# Antibody Fv design against a T9SS type A sorting domain-containing protein

The target is a T9SS type A sorting domain-containing protein from *Polaribacter atrinae*.

Target sequence, whose residues carry no prefix: MNNFTIKSKEKELIISSKEVIEKVQIYNLLGQNVTTKINLLKQPEVKVNTASFNKGIYIVRVKNSNGSFTKKININ

Starting Fv, with heavy (H:) and light (L:) chains each numbered sequentially: VH: EVQLVESGGGLVKPGGSLKLSCAASGFTFSKYIMSWVRQSPEKRLEWVAEVNSGGDQTYYPDTLTGRFTISRDNAKNTLYLEMTSLRSEDTAMYYCASSDNETDYWGQGTLVTVSA VL: DIVMTQSPSSLAVSVGEKVTMSCRSSQSLKIDGTDDNLVAWFQQKPGQSPKMLIYWASKHLSGVPDRFTGSGSGTDFTLTISSVQAEDLAVYYCKQIYDDNTFGGGTKLEIK

Predicted complex (target, then binder):
């Protein structure tokens, strides 16, 4: 069971997790890595700047001590 | 309309170095993630490097152990791949590639041959 | 890394025949809680660079003929060409886009 949430706001994603987030990767629809620099010291809420992202569907992959988890998100 | 043109390939001896270039036109280069993909003589495809639109984040497969460096110059609309300590298994056609949410874009490739 | 295994390595068919080729991944490519599977199919014609045909297992990119159909879920995926045309002579690759992208070894389609 993954216990993290991703909220998409204008120009940012907010990733909240009960477990410590070790890595965040973001991919666009066709599989390119679009991950921006992320300050992992700001937990339990990790913020990802998406101002440069085109609108559309993205895949967010979060790695923690329990494994690797992937969610589909829409950036408007 | 969209063009990606690779250059800088050639014949090189093992242990040598090459720097590949990819000239981009027909789109706003600075908004696109860029990649290098190589294809061996046996036709195997392998992603070898990727750089974000700003140029500050780079990604490599674990198997390439620091011999390749991807970079970009957004003012010149150019992508680069610096290859060092070249080995015979690095012989391949090197493609510059990108995509948006609707299609992918590939150059024609530049051939790198590593042979004694 | 996720290993992608394609079969057969090559096949030859006549124009108008149906072709099915297989791609298997070393782990599930399905996003839990969805029907989305993160695999793409590419076509590479002789002398050309690869071109993506299908993403997310079954979705067509613009301009891809209807005779190409992608299907499958989890670890097992297929590309089907319902009525092969002469211009379909190519090597076909699957690629997982679930993690750091990796390609299958390809299936070479020859026209008799």
């Amino acid at each position: 069971m993954n216990n993290f949430t991703i909220k998409s706001k204008e120009k940012e994603l907010i990733i909240s997790s009960k477990e410590v987030i070790e890595k965040v990767q973001i991919y666009n629809l066709l599989g390119q890595n679009v991950t921006t620099k992320i300050n992992l010291l700001k937990q339990p809420e990790v913020k990802v700047n998406t101002a440069s992202f085109n609108k559309g569907i993205y895949i967010v992959r979060v790695k923690n001590s329990n494994g690797s988890f992937t969610k589909k998100i829409n950036i408007n | 309309e969209v063009q990606l043109v690779e250059s800088g390939g050639g014949l090189v001896k093992p242990g040598g170095s090459l720097k590949l270039s990819c000239a981009a036109s027909g789109f706003t280069f600075s908004k696109y993630i860029m990649s290098w993909v190589r294809q061996s003589p046996e036709k195997r495809l392998e992603w070898v490097a990727e750089v974000n639109s700003g140029g500050d984040q780079t990604y490599y497969p674990d198997t390439l152990t620091g011999r390749f460096t991807i970079s970009r110059d957004n003012a010149k609309n150019t992508l680069y791949l610096e290859m060092t300590s070249l080995r015979s298994e690095d012989t391949a056609m090197y493609y510059c590639a990108s995509s948006d949410n609707e299609t992918d874009y590939w150059g024609q490739g530049t051939l790198v041959t590593v042979s004694a | 890394d996720i290993v992608m295994t394609q079969s057969p390595s090559s096949l030859a068919v006549s124009v108008g025949e149906k072709v099915t080729m297989s791609c298997r991944s070393s782990q599930s490519l399905k996003i839990d809680g969805t029907d989305d599977n993160l695999v793409a199919w590419f076509q590479q014609k002789p002398g050309q660079s690869p071109k993506m045909l299908i993403y997310w297992a079954s979705k067509h990119l613009s301009g891809v003929p209807d005779r190409f159909t992608g299907s499958g879920s989890g670890t097992d995926f297929t590309l089907t060409i319902s009525s092969v045309q002469a211009e379909d002579l190519a090597v076909y690759y699957c690629k997982q886009i679930y993690d750091d992208n990796t390609f299958g070894g390809g299936t070479k389609l020859e026209i008799k």

All structures and all effects on binding described here come from computation, not from measurement.

## The CDR-L3 edge and the contacts around target Gln32

The first design introduces L:Asp99Glu into CDR-L3, and predicted affinity increases. The aspartate hydrogen-bonds to target Tyr27 and forms a salt bridge with Arg61. The glutamate gives up these bonds and pairs with Lys63, plausibly because of its longer reach, while still resting against Arg61. Elsewhere, H:Asp100 gains a hydrogen bond to Asn28 and H:Glu102 meets Leu29. This design becomes the template, the best so far, on which further changes are made.

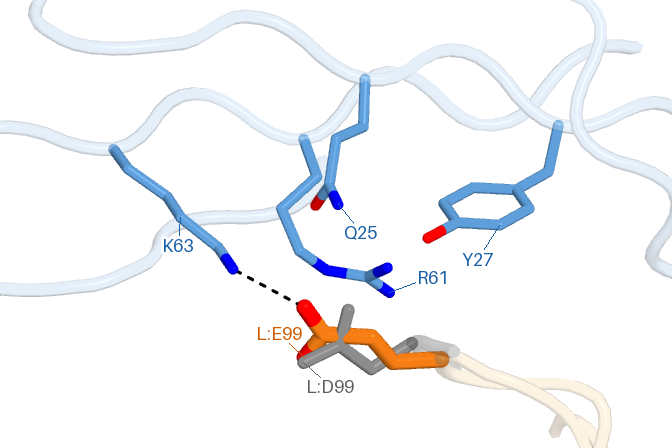
L:Asp99Glu, with the old side chain in gray, the new one in orange, and target Gln25, Tyr27, Arg61 and Lys63 in blue. Dashes in these pictures mark polar contacts in a single prediction; the discussion ignores those that don't recur across predictions.

With H:Ile33Leu in CDR-H1, predicted binding is greatly reduced. The isoleucine lies against Gln32 and Val34, and its backbone hydrogen-bonds to Gln32. The leucine design yields no reliable model of the complex, so a sensitivity to side-chain shape can only be inferred. Isoleucine stays.

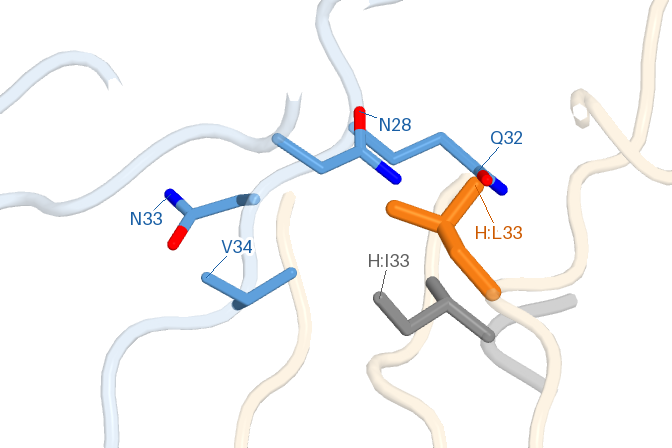
H:Ile33Leu laid onto the template's pose, near target Gln32 and Val34.

## The light chain over target Leu29, Ile59 and Lys72

The design L:Leu38Trp/L:Tyr55Ile ranks far worse and is dropped. In the template, L:Leu38 of CDR-L1 contacts Ile59, and the framework residue L:Tyr55 covers Leu29 and Leu30. Tryptophan may crowd the first site, or isoleucine may cover the second poorly, but the altered Fv cannot be placed with confidence and the effects cannot be separated.

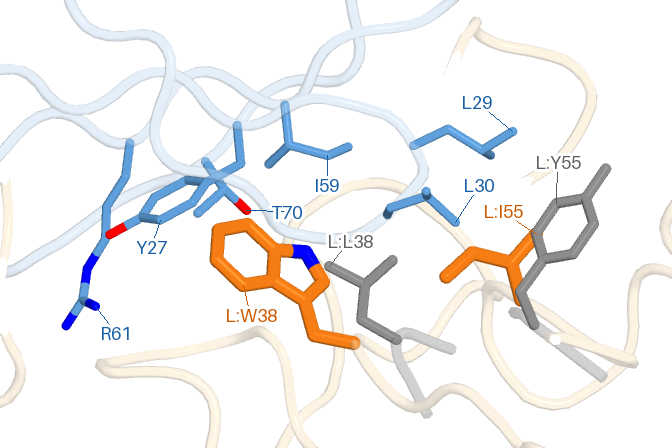
L:Leu38Trp/L:Tyr55Ile with target Leu29, Leu30 and Ile59.

L:Asp36Glu, in CDR-L1, has a strongly negative predicted effect. The aspartate forms a salt bridge with Lys72, whereas no dependable structure emerges for the glutamate. Since the charge is the same, side-chain length probably matters here, and the template keeps its aspartate.

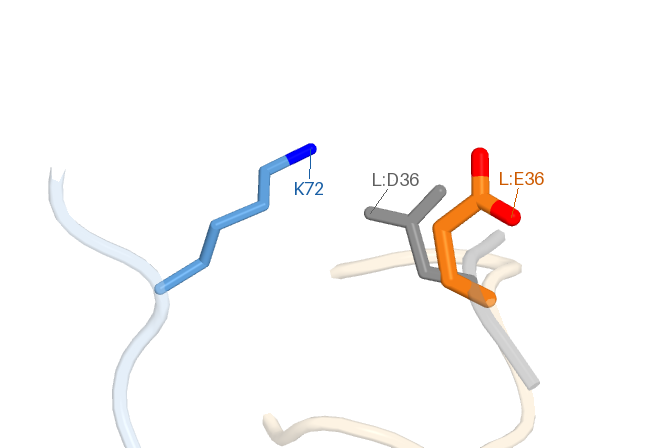
L:Asp36Glu beside target Lys72.

## The heavy chain along target Asn33 and Asn54

In CDR-H2, H:Glu50Asp/H:Tyr59Val decreases predicted affinity. The shorter acid retains the hydrogen bond to the Asn33 backbone but no longer lies against Gln32. Valine still touches Asn33 but, lacking a hydroxyl, loses the tyrosine's bond to the Thr35 backbone. H:Ser99 trades its backbone bonds to Asn28 and Gln32 for a side-chain bond to Gln32, and H:Asp100 releases Asn28, although L:Glu99 gains a salt bridge with Arg61. Neither change can be blamed alone, and neither is kept.

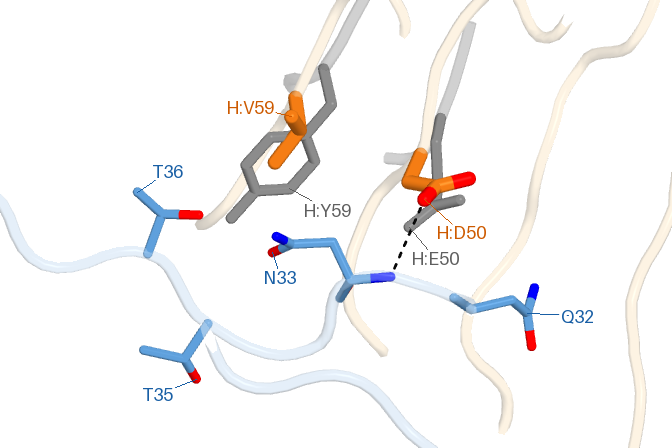
H:Glu50Asp/H:Tyr59Val with target Gln32, Asn33 and Thr35.

With H:Asp100Glu in CDR-H3, predicted binding is improved. The side chain's hydrogen bond moves from Asn28 to Asn54, a loop residue that the extra methylene presumably brings within reach. H:Gln57 also gains contact with Thr36, and L:Glu99 a hydrogen bond to Gln25. The change joins L:Asp99Glu in the template.

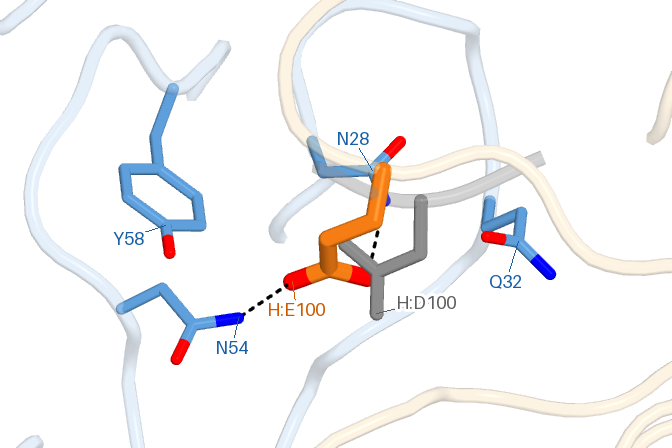
H:Asp100Glu with target Asn28, Gln32 and Asn54.

## Aliphatic contacts with target Ile59 and Leu30

For L:Leu38Ile, predicted affinity decreases sharply, and the change is discarded. Leucine sits against Ile59 on a target strand, but the contacts of its isomer are unknown because the modelled complex is too uncertain. Hydrophobicity alone seems insufficient, and branching nearer the backbone may spoil the fit.

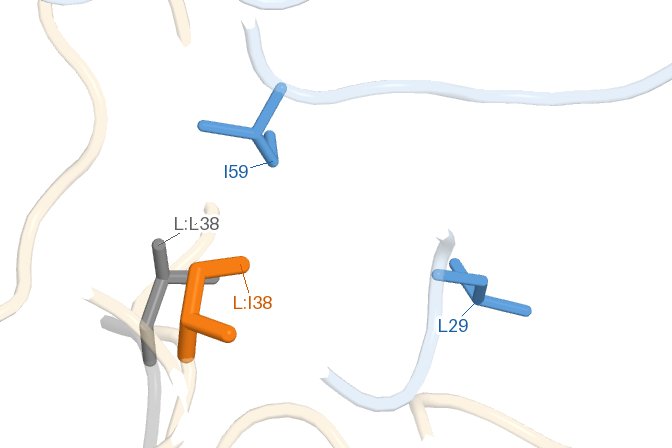
L:Leu38Ile superimposed on the template's pose, near target Leu29 and Ile59.

The CDR-L3 change L:Ile97Val ranks far worse than the template. Isoleucine rests on Leu30 and Gly31, where the absence of a glycine side chain allows a close approach. Valine is a carbon shorter and may leave a gap, although there is no trustworthy model to confirm this. Isoleucine is retained.

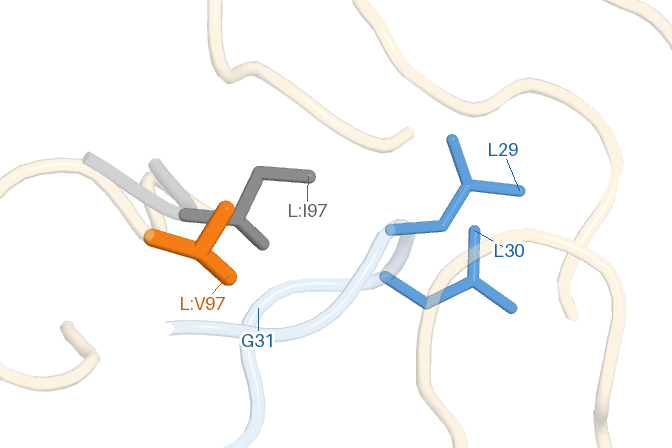
L:Ile97Val laid onto the template's pose, near target Leu30 and Gly31.

## Around the target loop from Leu29 to Gln32

Combining CDR-H1 and CDR-H3 changes in H:Ile33Val/H:Ser99His has a positive predicted effect. Valine preserves the contacts with Gln32 and Val34, perhaps because it shares the β-branch of isoleucine that leucine lacks. Histidine, like serine, lies against Leu30 and Gln32, and its backbone keeps the bond to Gln32 but not that to Asn28. The H:Glu100 backbone gains a bond to Gln32, while L:Glu99 leaves Arg61. These exchanges do not reveal which change is responsible, and both enter the template.

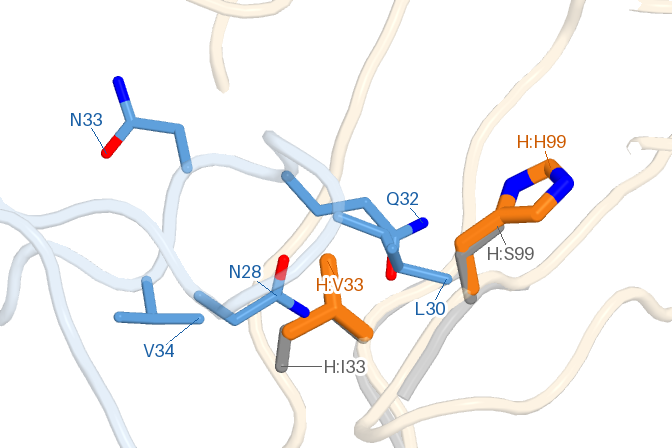
H:Ile33Val/H:Ser99His with target Asn28, Leu30, Gln32 and Val34.

In the framework, L:Tyr55Ser greatly reduces predicted binding. The tyrosine ring covers Leu29 and Leu30, whereas serine only grazes Leu30 and probably leaves this hydrophobic patch exposed. H:Glu102 also loses Leu29, and the H:Lys31 backbone loses a hydrogen bond to Asn54. A new bond from H:Glu100 to Asn28 evidently does not compensate, and tyrosine stays.

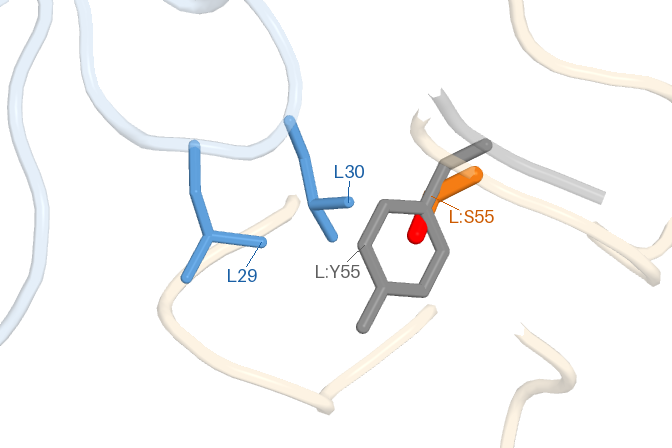
L:Tyr55Ser with target Leu29 and Leu30.

## The CDR3 loops beside target Tyr27 and Asn54

With L:Asp100Ser in CDR-L3, predicted binding is essentially unchanged. In the template this aspartate only brushes Tyr27, and serine makes no lasting target contact, so there appears to be little to lose. The change is not adopted.

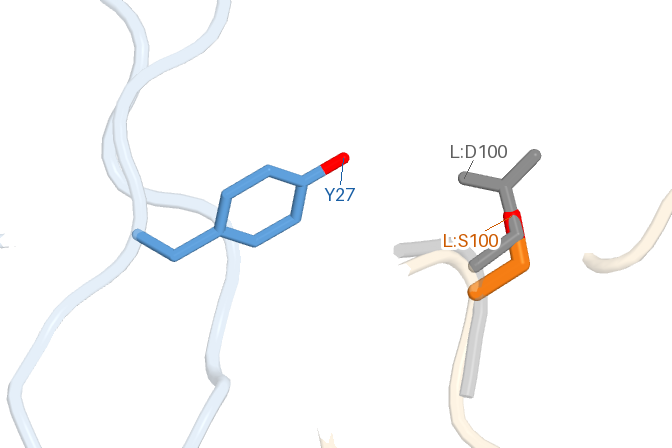
L:Asp100Ser beside target Tyr27.

The CDR-H3 design H:Asn101Arg ranks about level with the template. Asparagine makes glancing contacts with Asn28, Leu29, Leu30, Asn54 and Lys55, while arginine settles against Asn54 and hydrogen-bonds to it. The contacts do not explain why this bond brings no gain. The template stands.

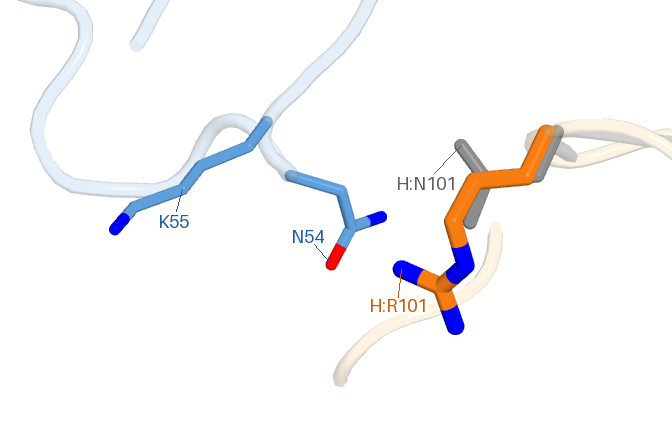
H:Asn101Arg with target Asn54 and Lys55.

## The target strand at Ile59 and Arg61, and the neighbouring loop

Predicted affinity decreases steeply with H:Ser98Arg/L:Leu38Asp. In the template, H:Ser98 of CDR-H3 scarcely reaches Gln32, and L:Leu38 contacts Ile59. A carboxylate is likely to be costly against isoleucine, and arginine may be too large for the serine's place. Without a credible structure either remains possible, and both changes are dropped.

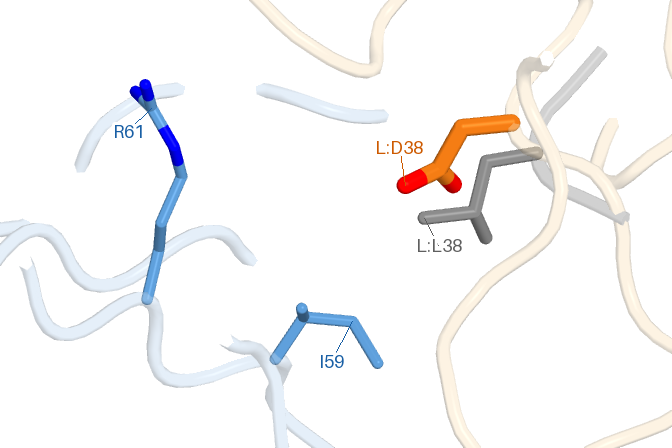
L:Leu38Asp with target Ile59 and Arg61.

For L:Trp56Phe in CDR-L2, the predicted effect is strongly negative. Tryptophan spans Leu29, Ile57, Ile59 and Lys72 and donates a hydrogen bond to the Leu29 backbone. Phenylalanine, smaller and without a ring NH, keeps only the packing against Leu29, and the H:Lys31 bond to Asn54 disappears too. Both the breadth of the indole and its donor probably count, and tryptophan is kept.

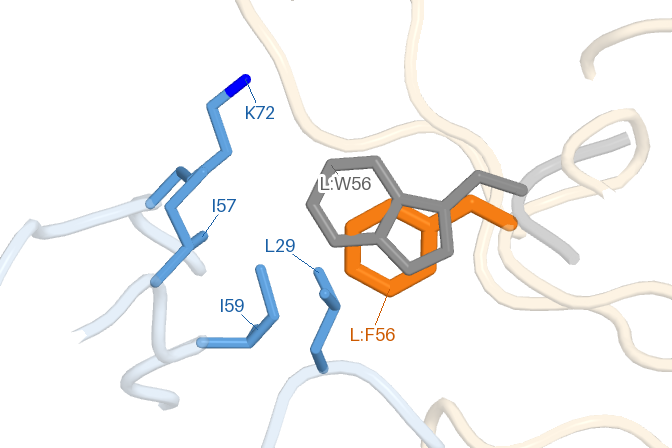
L:Trp56Phe with target Leu29, Ile57, Ile59 and Lys72.

L:Tyr98Phe, in CDR-L3, leaves predicted affinity about the same. Either ring lies against Arg61, and the hydrogen bond to that residue comes from the binder's backbone, so the hydroxyl seems dispensable. The template keeps tyrosine.

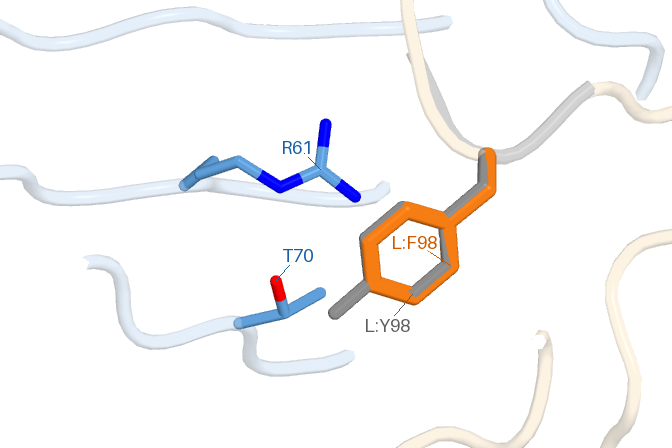
L:Tyr98Phe with target Arg61 and Thr70.

The design H:Tyr59Ser/L:Tyr98Lys ranks worse and is not carried forward. Serine loses the bond to the Thr35 backbone and hardly reaches Asn33. Lysine leaves Arg61, possibly through charge repulsion, and only skims Tyr27 and Thr70. The backbone bonds from H:Lys31 to Asn54 and from H:Val33 to Gln32 are also lost, as is the salt bridge between L:Glu99 and Lys63. The share of each change is unknown.

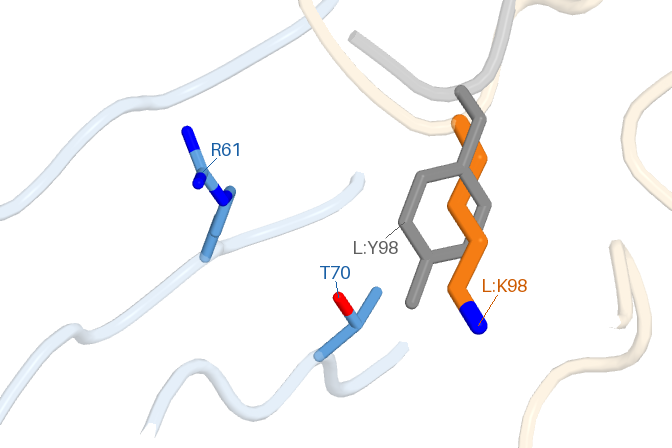
L:Tyr98Lys with target Arg61 and Thr70.

## The whole interface

The best design carries H:Ile33Val/H:Ser99His/H:Asp100Glu/L:Asp99Glu. It ranks far better than the starting Fv, and its interface is predicted with confidence.

Its sequence is: VH: EVQLVESGGGLVKPGGSLKLSCAASGFTFSKYVMSWVRQSPEKRLEWVAEVNSGGDQTYYPDTLTGRFTISRDNAKNTLYLEMTSLRSEDTAMYYCASHENETDYWGQGTLVTVSA VL: DIVMTQSPSSLAVSVGEKVTMSCRSSQSLKIDGTDDNLVAWFQQKPGQSPKMLIYWASKHLSGVPDRFTGSGSGTDFTLTISSVQAEDLAVYYCKQIYEDNTFGGGTKLEIK

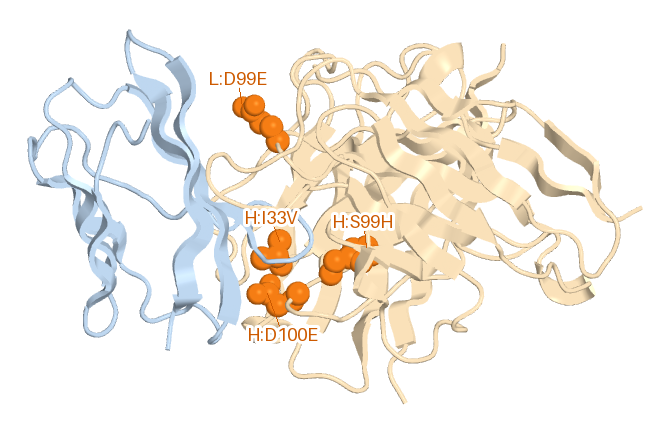
The final complex, with the target in pale blue, the binder in pale orange and the side chains that differ from the start as orange spheres.

The predictions favor close hydrophobic cover of target Leu29, Leu30, Gly31, Ile57 and Ile59, supplied by the large rings of L:Tyr55 and L:Trp56 and the particular aliphatic shapes of L:Leu38 and L:Ile97. From Gln32 to Thr35, they favor the β-branched H:Val33 together with H:His99, and the reach and hydrogen bonds of H:Glu50 and H:Tyr59, all four examined only in paired changes. Against Arg61, an aromatic residue at L:98 serves with or without a hydroxyl.

Among the acids, the preferred length depends on the site: glutamate at L:99 for Lys63 and Gln25, glutamate at H:100 for Asn54, and aspartate at L:36 for Lys72. L:100 and H:101 tolerate the changes tried without benefit. The predictions argue against shrinking the rings over the leucine patch, reshaping the aliphatic side chains beside it, or placing leucine at H:33. On this surface, even a change that preserves charge or hydrophobicity can greatly reduce predicted binding.